# Fitting a minibinder to TatC

The target is preprotein translocase subunit TatC from Pseudomonadota, possibly a single domain of it: MTGHDHHQRSERIAEEDLVEMVGRFYARVRRDALLGPVFDHGVHDWNRHLHRLVAFWSSVINGTGRYRGDPMAIHAAQAITPQMFDRWLGLWRETTMAVLDPPSAALMQERAERMADAIRRHIS

The starting binder is an 86-residue minibinder: PTERERRISAALKEMVDIIEDEQKDTKNKAVKELLRDLRKAVDNGATVDQVIGITIRNLRKHPGNKGVLAVFFIMMGFLPAVFMLQ

Folding the sequences together gives this model.
């Protein structure tokens, strides 16, 4: 058992911790004056979206491969700002620190920072 | 491709599947264009960097488009998991 799973053990985050972290993160995002309207424009069933997101994370991190989907509708008009991008990252940092143990929080923050660096390279 | 590369490709395809389904009734032309470009890219083995580049290019092409901005921020919730594979 341990032999064939040892490459995955150091990167696993328990699914219940993902559920709590994602749930609390997006509760904050939805109430944020800057980010909330953006997400409400694109997310039409929050419970479904969050379940899909947690399942995606679990599949990718733990190799479970579970996903199911349903449809929604959309309407328009705001610009991207660096403030929105930085606000998202700040909420991610705060929520990961509040919910996850320090090694897991550091890992999640580091991966979001890698994503952010890749995005910034394309904006410049 | 390595096993890591295959897992990343599969994860990006799954992300695009989810977003396509969530946006399937959209009337927003810029979102439709973005999803077409993302689908083509992931089906052809795009890297995470290429996926990000496609999205940012669409945002620049369509400044002020809330639908594209929403898709961008939705993707930000998925992408750190993909970076777990790197």
């Amino acid at each position: 058992m341990t032999g064939h799973d040892h490459h995955q053990r150091s990167e696993r985050i328990a699914e219940e911790d993902l559920v709590e972290m994602v749930g609390r993160f997006y509760a904050r995002v939805r109430r944020d004056a800057l980010l909330g309207p953006v997400f409400d424009h694109g997310v039409h069933d929050w419970n479904r979206h969050l379940h899909r997101l947690v399942a995606f994370w679990s599949s990718v991190i733990n190799g479970t491969g579970r996903y199911r989907g349903d449809p929604m509708a959309i309407h328009a008009a705001q610009a991207i700002t660096p403030q929105m991008f930085d606000r998202w990252l700040g909420l991610w940092r705060e929520t990961t620190m509040a919910v996850l143990d320090p090694p897991s929080a550091a890992l999640m923050q580091e991966r979001a920072e890698r994503m952010a660096d890749a995005i910034r390279r394309h904006i410049s | 491709p390595t096993e890591r590369e295959r897992r990343i490709s599969a994860a990006l395809k799954e992300m695009v599947d989810i977003i396509e389904d969530e946006q399937k009734d959209t009337k927003n032309k810029a979102v439709k264009e973005l999803l077409r470009d993302l689908r083509k890219a992931v089906d052809n083995g795009a890297t995470v960097d290429q996926v990000i580049g496609i999205t940012i290019r669409n945002l620049r092409k369509h400044p002020g488009n809330k639908g594209v901005l929403a898709v961008f921020f939705i993707m930000m919730g998925f992408l750190p998991a993909v970076f777990m594979l790197q």

The site is a largely helical, hydrophobic surface lined by target F39, F56, W57, W88 and M115. Binder helix 4 lies along it, flanked by helix 1 at target R52 and F56 and helix 3 at target I119 and H122. The structures and binding effects described here, however reasonable, are computed rather than measured.

Each variant adds mutations to the template, the best binder so far.

## Helix 4 and its neighbours

Checked in silico, L69I/L79D looks like a large downgrade. In the template, these helix 4 leucines cover nonpolar surface, L69 around target V38 and I80, and L79 at target M115. The variant cannot be placed reliably, so its contacts are unknown, but burying aspartate beside methionine is a plausible cost.

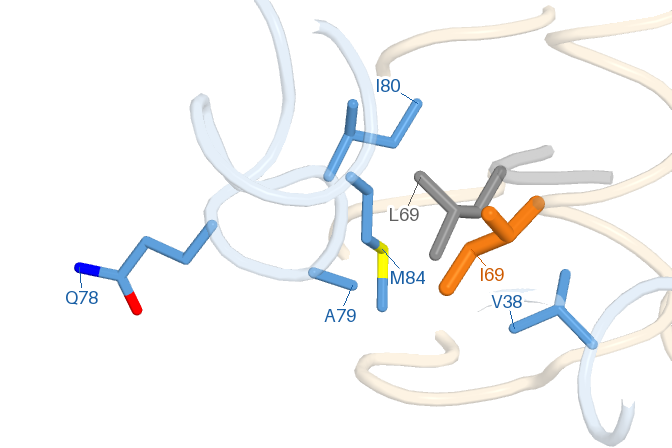
L69I near target V38, I80 and M84, with the old side chain gray, the new one orange and target residues blue. Each close-up shows one of several predicted models, with close polar atoms joined by dashes; a bond that most other predictions lack is treated as absent in the text.

With I52Y/K66Y in place, predicted binding is far weaker than for the template. On helix 3, Y52 keeps target A118 and I119 but trades H122 for M115. On helix 4, Y66 stays beside target H41 and reaches P37 and V38. Binder I18, F72 and L79 lose contacts, suggesting that added bulk, perhaps at position 52, shifts the fit.

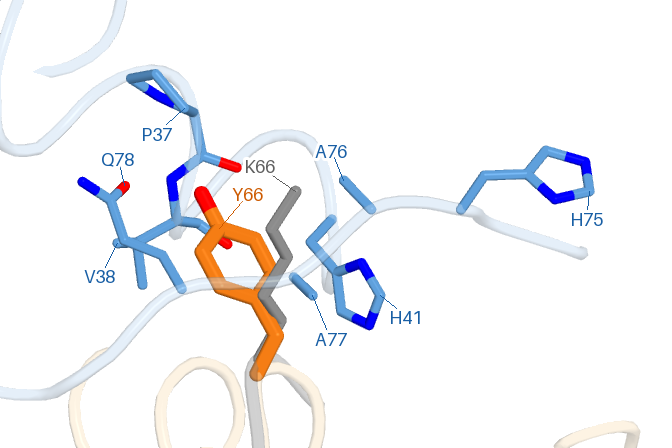
K66Y beside target P37, V38, H41 and Q78.

Against the template, K24R/P80G ties on predicted affinity. The loop arginine adds a salt bridge to target D70, while glycine in helix 4 gives up most of proline's contact with target W57, W92, A112 and M115. Gain and loss may cancel, and neither mutation is kept.

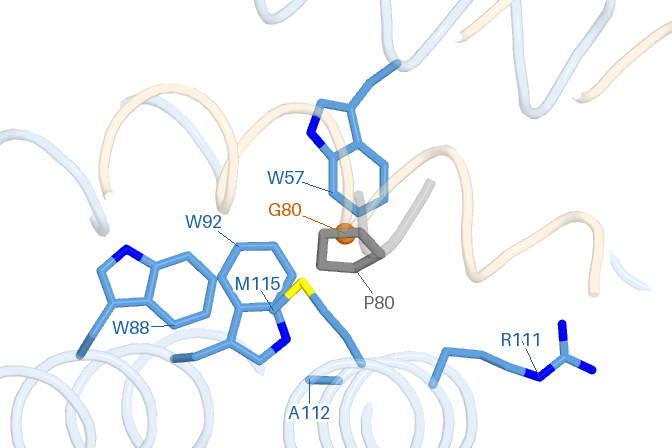
P80G among target W57, W92, A112 and M115.

The M76E/L79F variant probably binds far less strongly. F79 meets target M115 just as leucine does. E76 inherits methionine's place against target F85, W88 and M115, also reaching I119. Glutamate is the likelier problem, since its charge must shed water with no compensating partner among these residues.

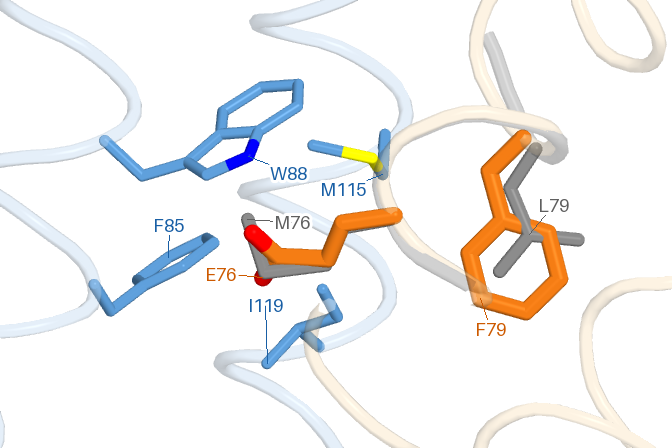
M76E/L79F with target F85, W88, M115 and I119.

In the model, Q23F/G77D looks like a downgrade. On helix 1, phenylalanine rests against target G42 but loses glutamine's hydrogen bond to its backbone. D77 pushes a carboxylate from helix 4 toward target Y26, F39 and L53. It gains a hydrogen bond to target W88, which may not repay the crowding and buried charge.

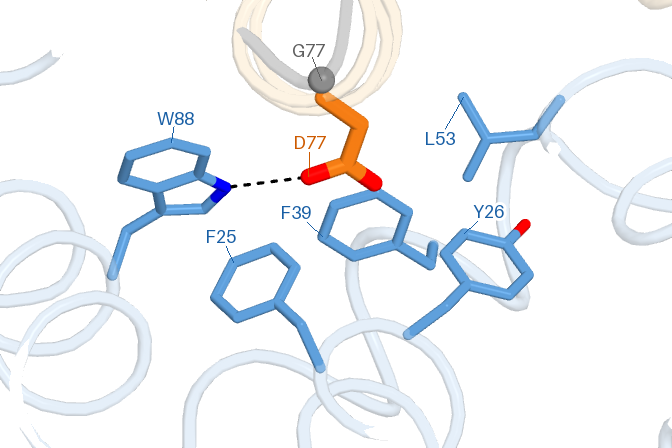
G77D among target Y26, F39, L53 and W88.

With L69I/L85M in place, computed binding is about the same, and the template stays. Isoleucine only grazes target V38 and M84, while M85, at the far end of helix 4, keeps target V60 and adds T64. Tolerance of L69I here points to L79D as the main liability in the first variant.

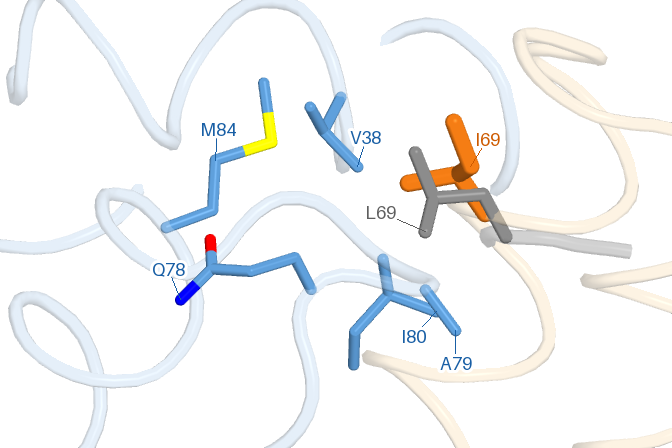
L69I beside target V38, Q78, I80 and M84.

## The rim at target H41 and the helix 1 face

Against the template, D25L/K66G loses on predicted affinity. Loop residue D25 only brushes target M72, and leucine finds no lasting partner. Glycine removes most of K66's contact with target H41 and A76 through Q78. That loss, together with glycine's poor helix propensity, could explain the decline.

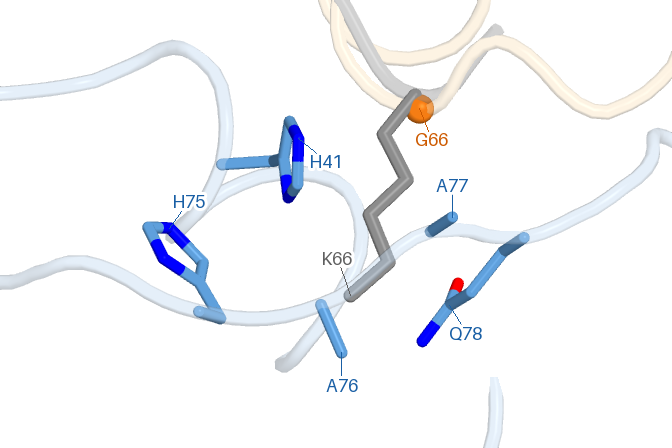
K66G near target H41, A76, A77 and Q78.

The E14V/M15D variant is expected to bind far less strongly. Both original helix 1 side chains lie against target F56, and the variant yields no trustworthy bound arrangement. Replacing flexible, nonpolar methionine with a short charged group seems ill suited to an aromatic ring, though valine may also weaken the helix.

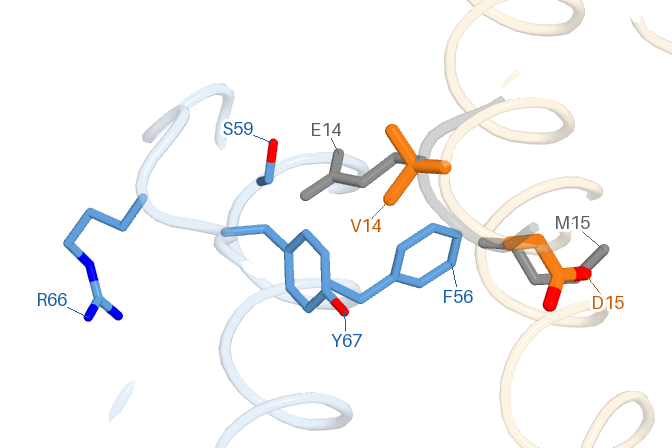
E14V/M15D near target F56, S59 and Y67.

Checked computationally, K66Y/P80L looks like a wash and is not kept. Y66 adds a hydrogen bond to the backbone of target V38. L80 retains proline's partners and reaches target W88 and R111, but neighbouring binder L79 and A81 lose contacts, possibly offsetting the gain. Since K66Y is tolerated here, I52Y becomes the stronger suspect in their earlier pairing.

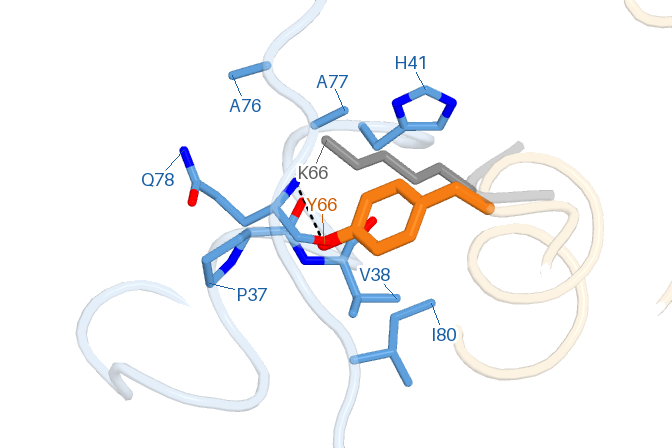
K66Y with target P37, V38, H41 and A77.

With K66M/F83L in place, modelled binding is about level with the template, which stays. Methionine covers lysine's patch around target H41 and adds V38, suggesting that position 66 needs side-chain surface more than charge. Late in helix 4, L83 preserves phenylalanine's contacts with target R111, R114 and M115.

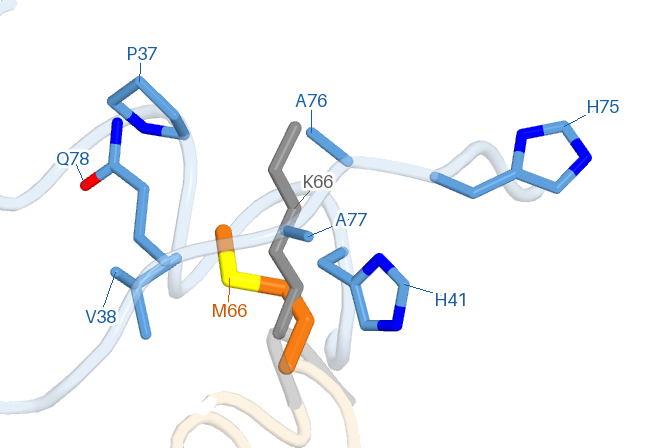
K66M beside target V38, H41, A77 and Q78.

Against the template, A11G/D21R loses on computed affinity. On helix 1, glycine nearly abandons alanine's contact with target F56. The charge reversal removes D21's salt bridge to target R52, leaving arginine against target G69. Either loss could matter.

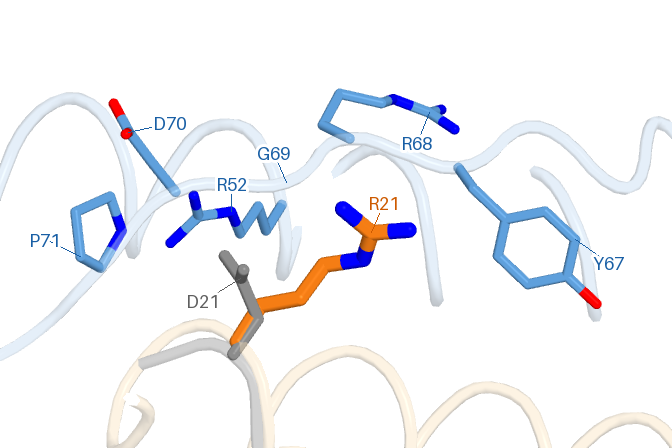
D21R near target R52, G69 and D70.

## The aromatic core and its flanks

The I52V/G77L variant is predicted to bind less strongly. Valine keeps isoleucine's partners, target A118, I119 and H122. L77 reaches target F25, Y26, F39 and L53, while binder L69 and F73 lose contacts. Both aspartate and leucine at position 77 accompany a decline, suggesting that helix 4 needs glycine's small size to sit close.

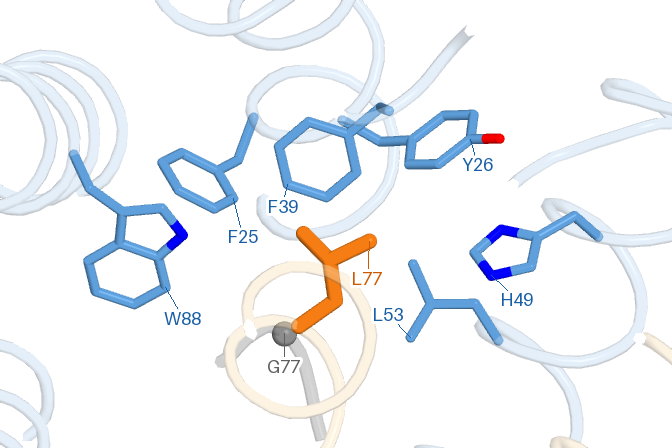
G77L among target F25, Y26, F39 and L53.

Checked in silico, P80V/Q86E looks like an upgrade and becomes the template. Valine keeps proline's contacts with target W57, W92, A112 and M115 and adds W88 and R111. At the binder's terminus, Q86 only skims target R114, whereas E86 forms a backbone hydrogen bond to target R111. Compact valine may suit the pocket better than leucine, but K66Y/P80L makes similar contacts without a gain, and neither new mutation is tested alone.

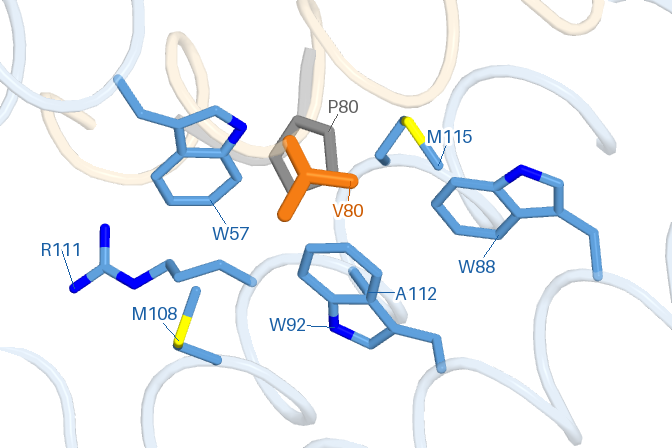
P80V among target W57, W88, W92 and M115.

With R60K/F83L in place, predicted binding is weaker than for the new template. On helix 3, lysine retains arginine's hydrogen bonds to the backbone of target H122 and I123. L83 loses target R114, which now forms a salt bridge with binder E86, and binder R7 and L79 also lose contacts. F83L is tolerated alongside K66M on the earlier template, so the cause remains uncertain.

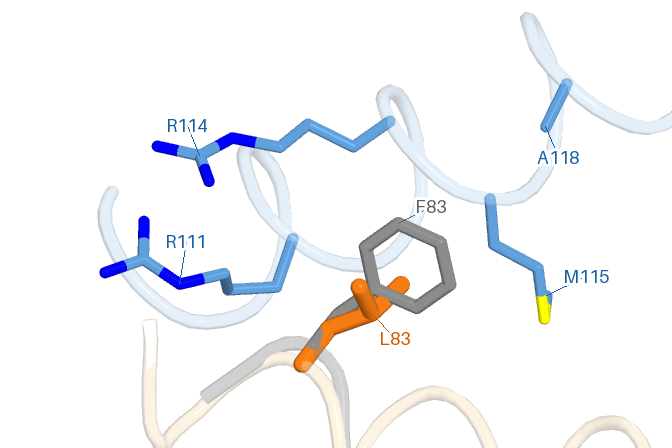
F83L beside target R111, R114 and M115.

Against the template, S9H/N65D wins on predicted affinity, and both mutations are carried forward. Neither position 9 in helix 1 nor position 65 in the loop before helix 4 touches the target consistently, before or after. Binder M84 gains contact with target Y67, but the contacts do not really explain the result. One possibility is that aspartate stabilizes the start of helix 4.

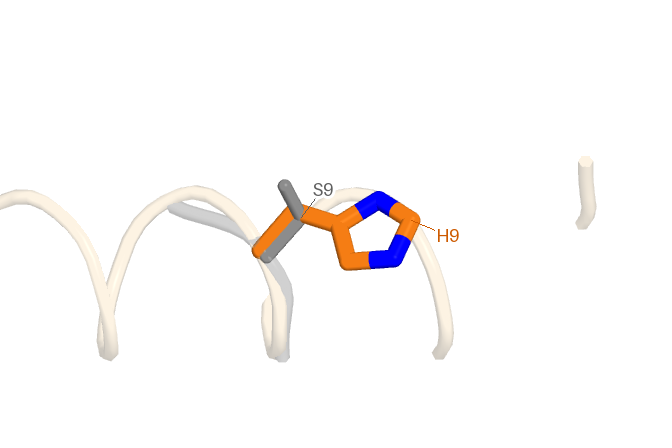
S9H, with no target residue close enough to be drawn.

The I18D/I74L variant is expected to bind far less strongly. On helix 1, D18 makes a backbone hydrogen bond to target R52 but loses isoleucine's contact with target F56. On helix 4, L74 keeps target F39 while giving up G42, V43 and H49. Binder A11 also leaves target F56, and binder E22 loses its hydrogen bond to target H49, suggesting that both helices sit less well.

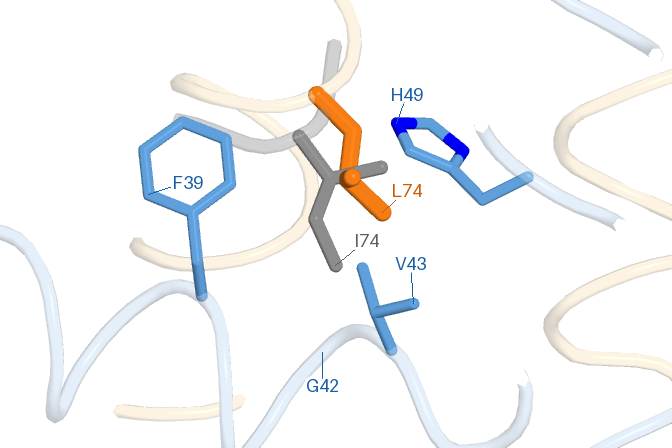
I74L near target F39, G42, V43 and H49.

## The whole interface

The best design carries S9H/N65D/P80V/Q86E and is predicted to bind far better than the starting binder: PTERERRIHAALKEMVDIIEDEQKDTKNKAVKELLRDLRKAVDNGATVDQVIGITIRNLRKHPGDKGVLAVFFIMMGFLVAVFMLE

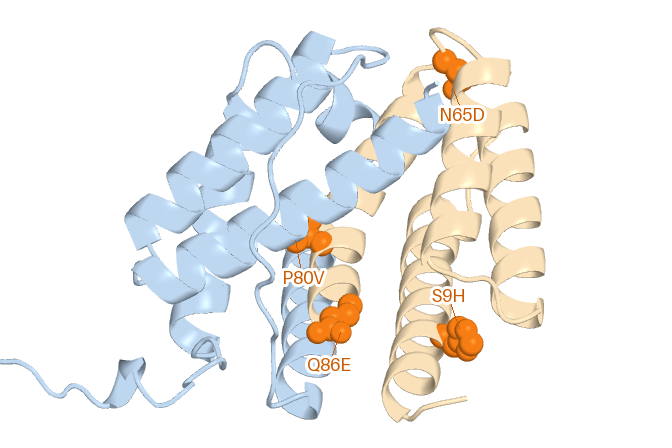
The final complex, with the target pale blue, the binder pale orange and side chains that differ from the start as orange spheres.

The predictions favor a hydrophobic helix 4, with binder F73, I74, M76, F78 and L79 covering the target's nonpolar core, although F73 and F78 are never varied. They favor glycine at 77 and, as a pair, compact valine at 80 and glutamate at 86. Position 66 appears to accept several substantial side chains, and H9 with D65 seems to help from outside the interface.

On the flanks, the predictions favor binder A11, M15 and I18 as nonpolar cover for target F56, an acidic residue at 21 facing target R52, and isoleucine at 52 and arginine at 60 near target H122. They argue against carboxylates at binder positions 15, 18, 76, 77 and 79, extra bulk at 52 or 77, and glycine at 11 or 66, with each preference inferred from paired mutations.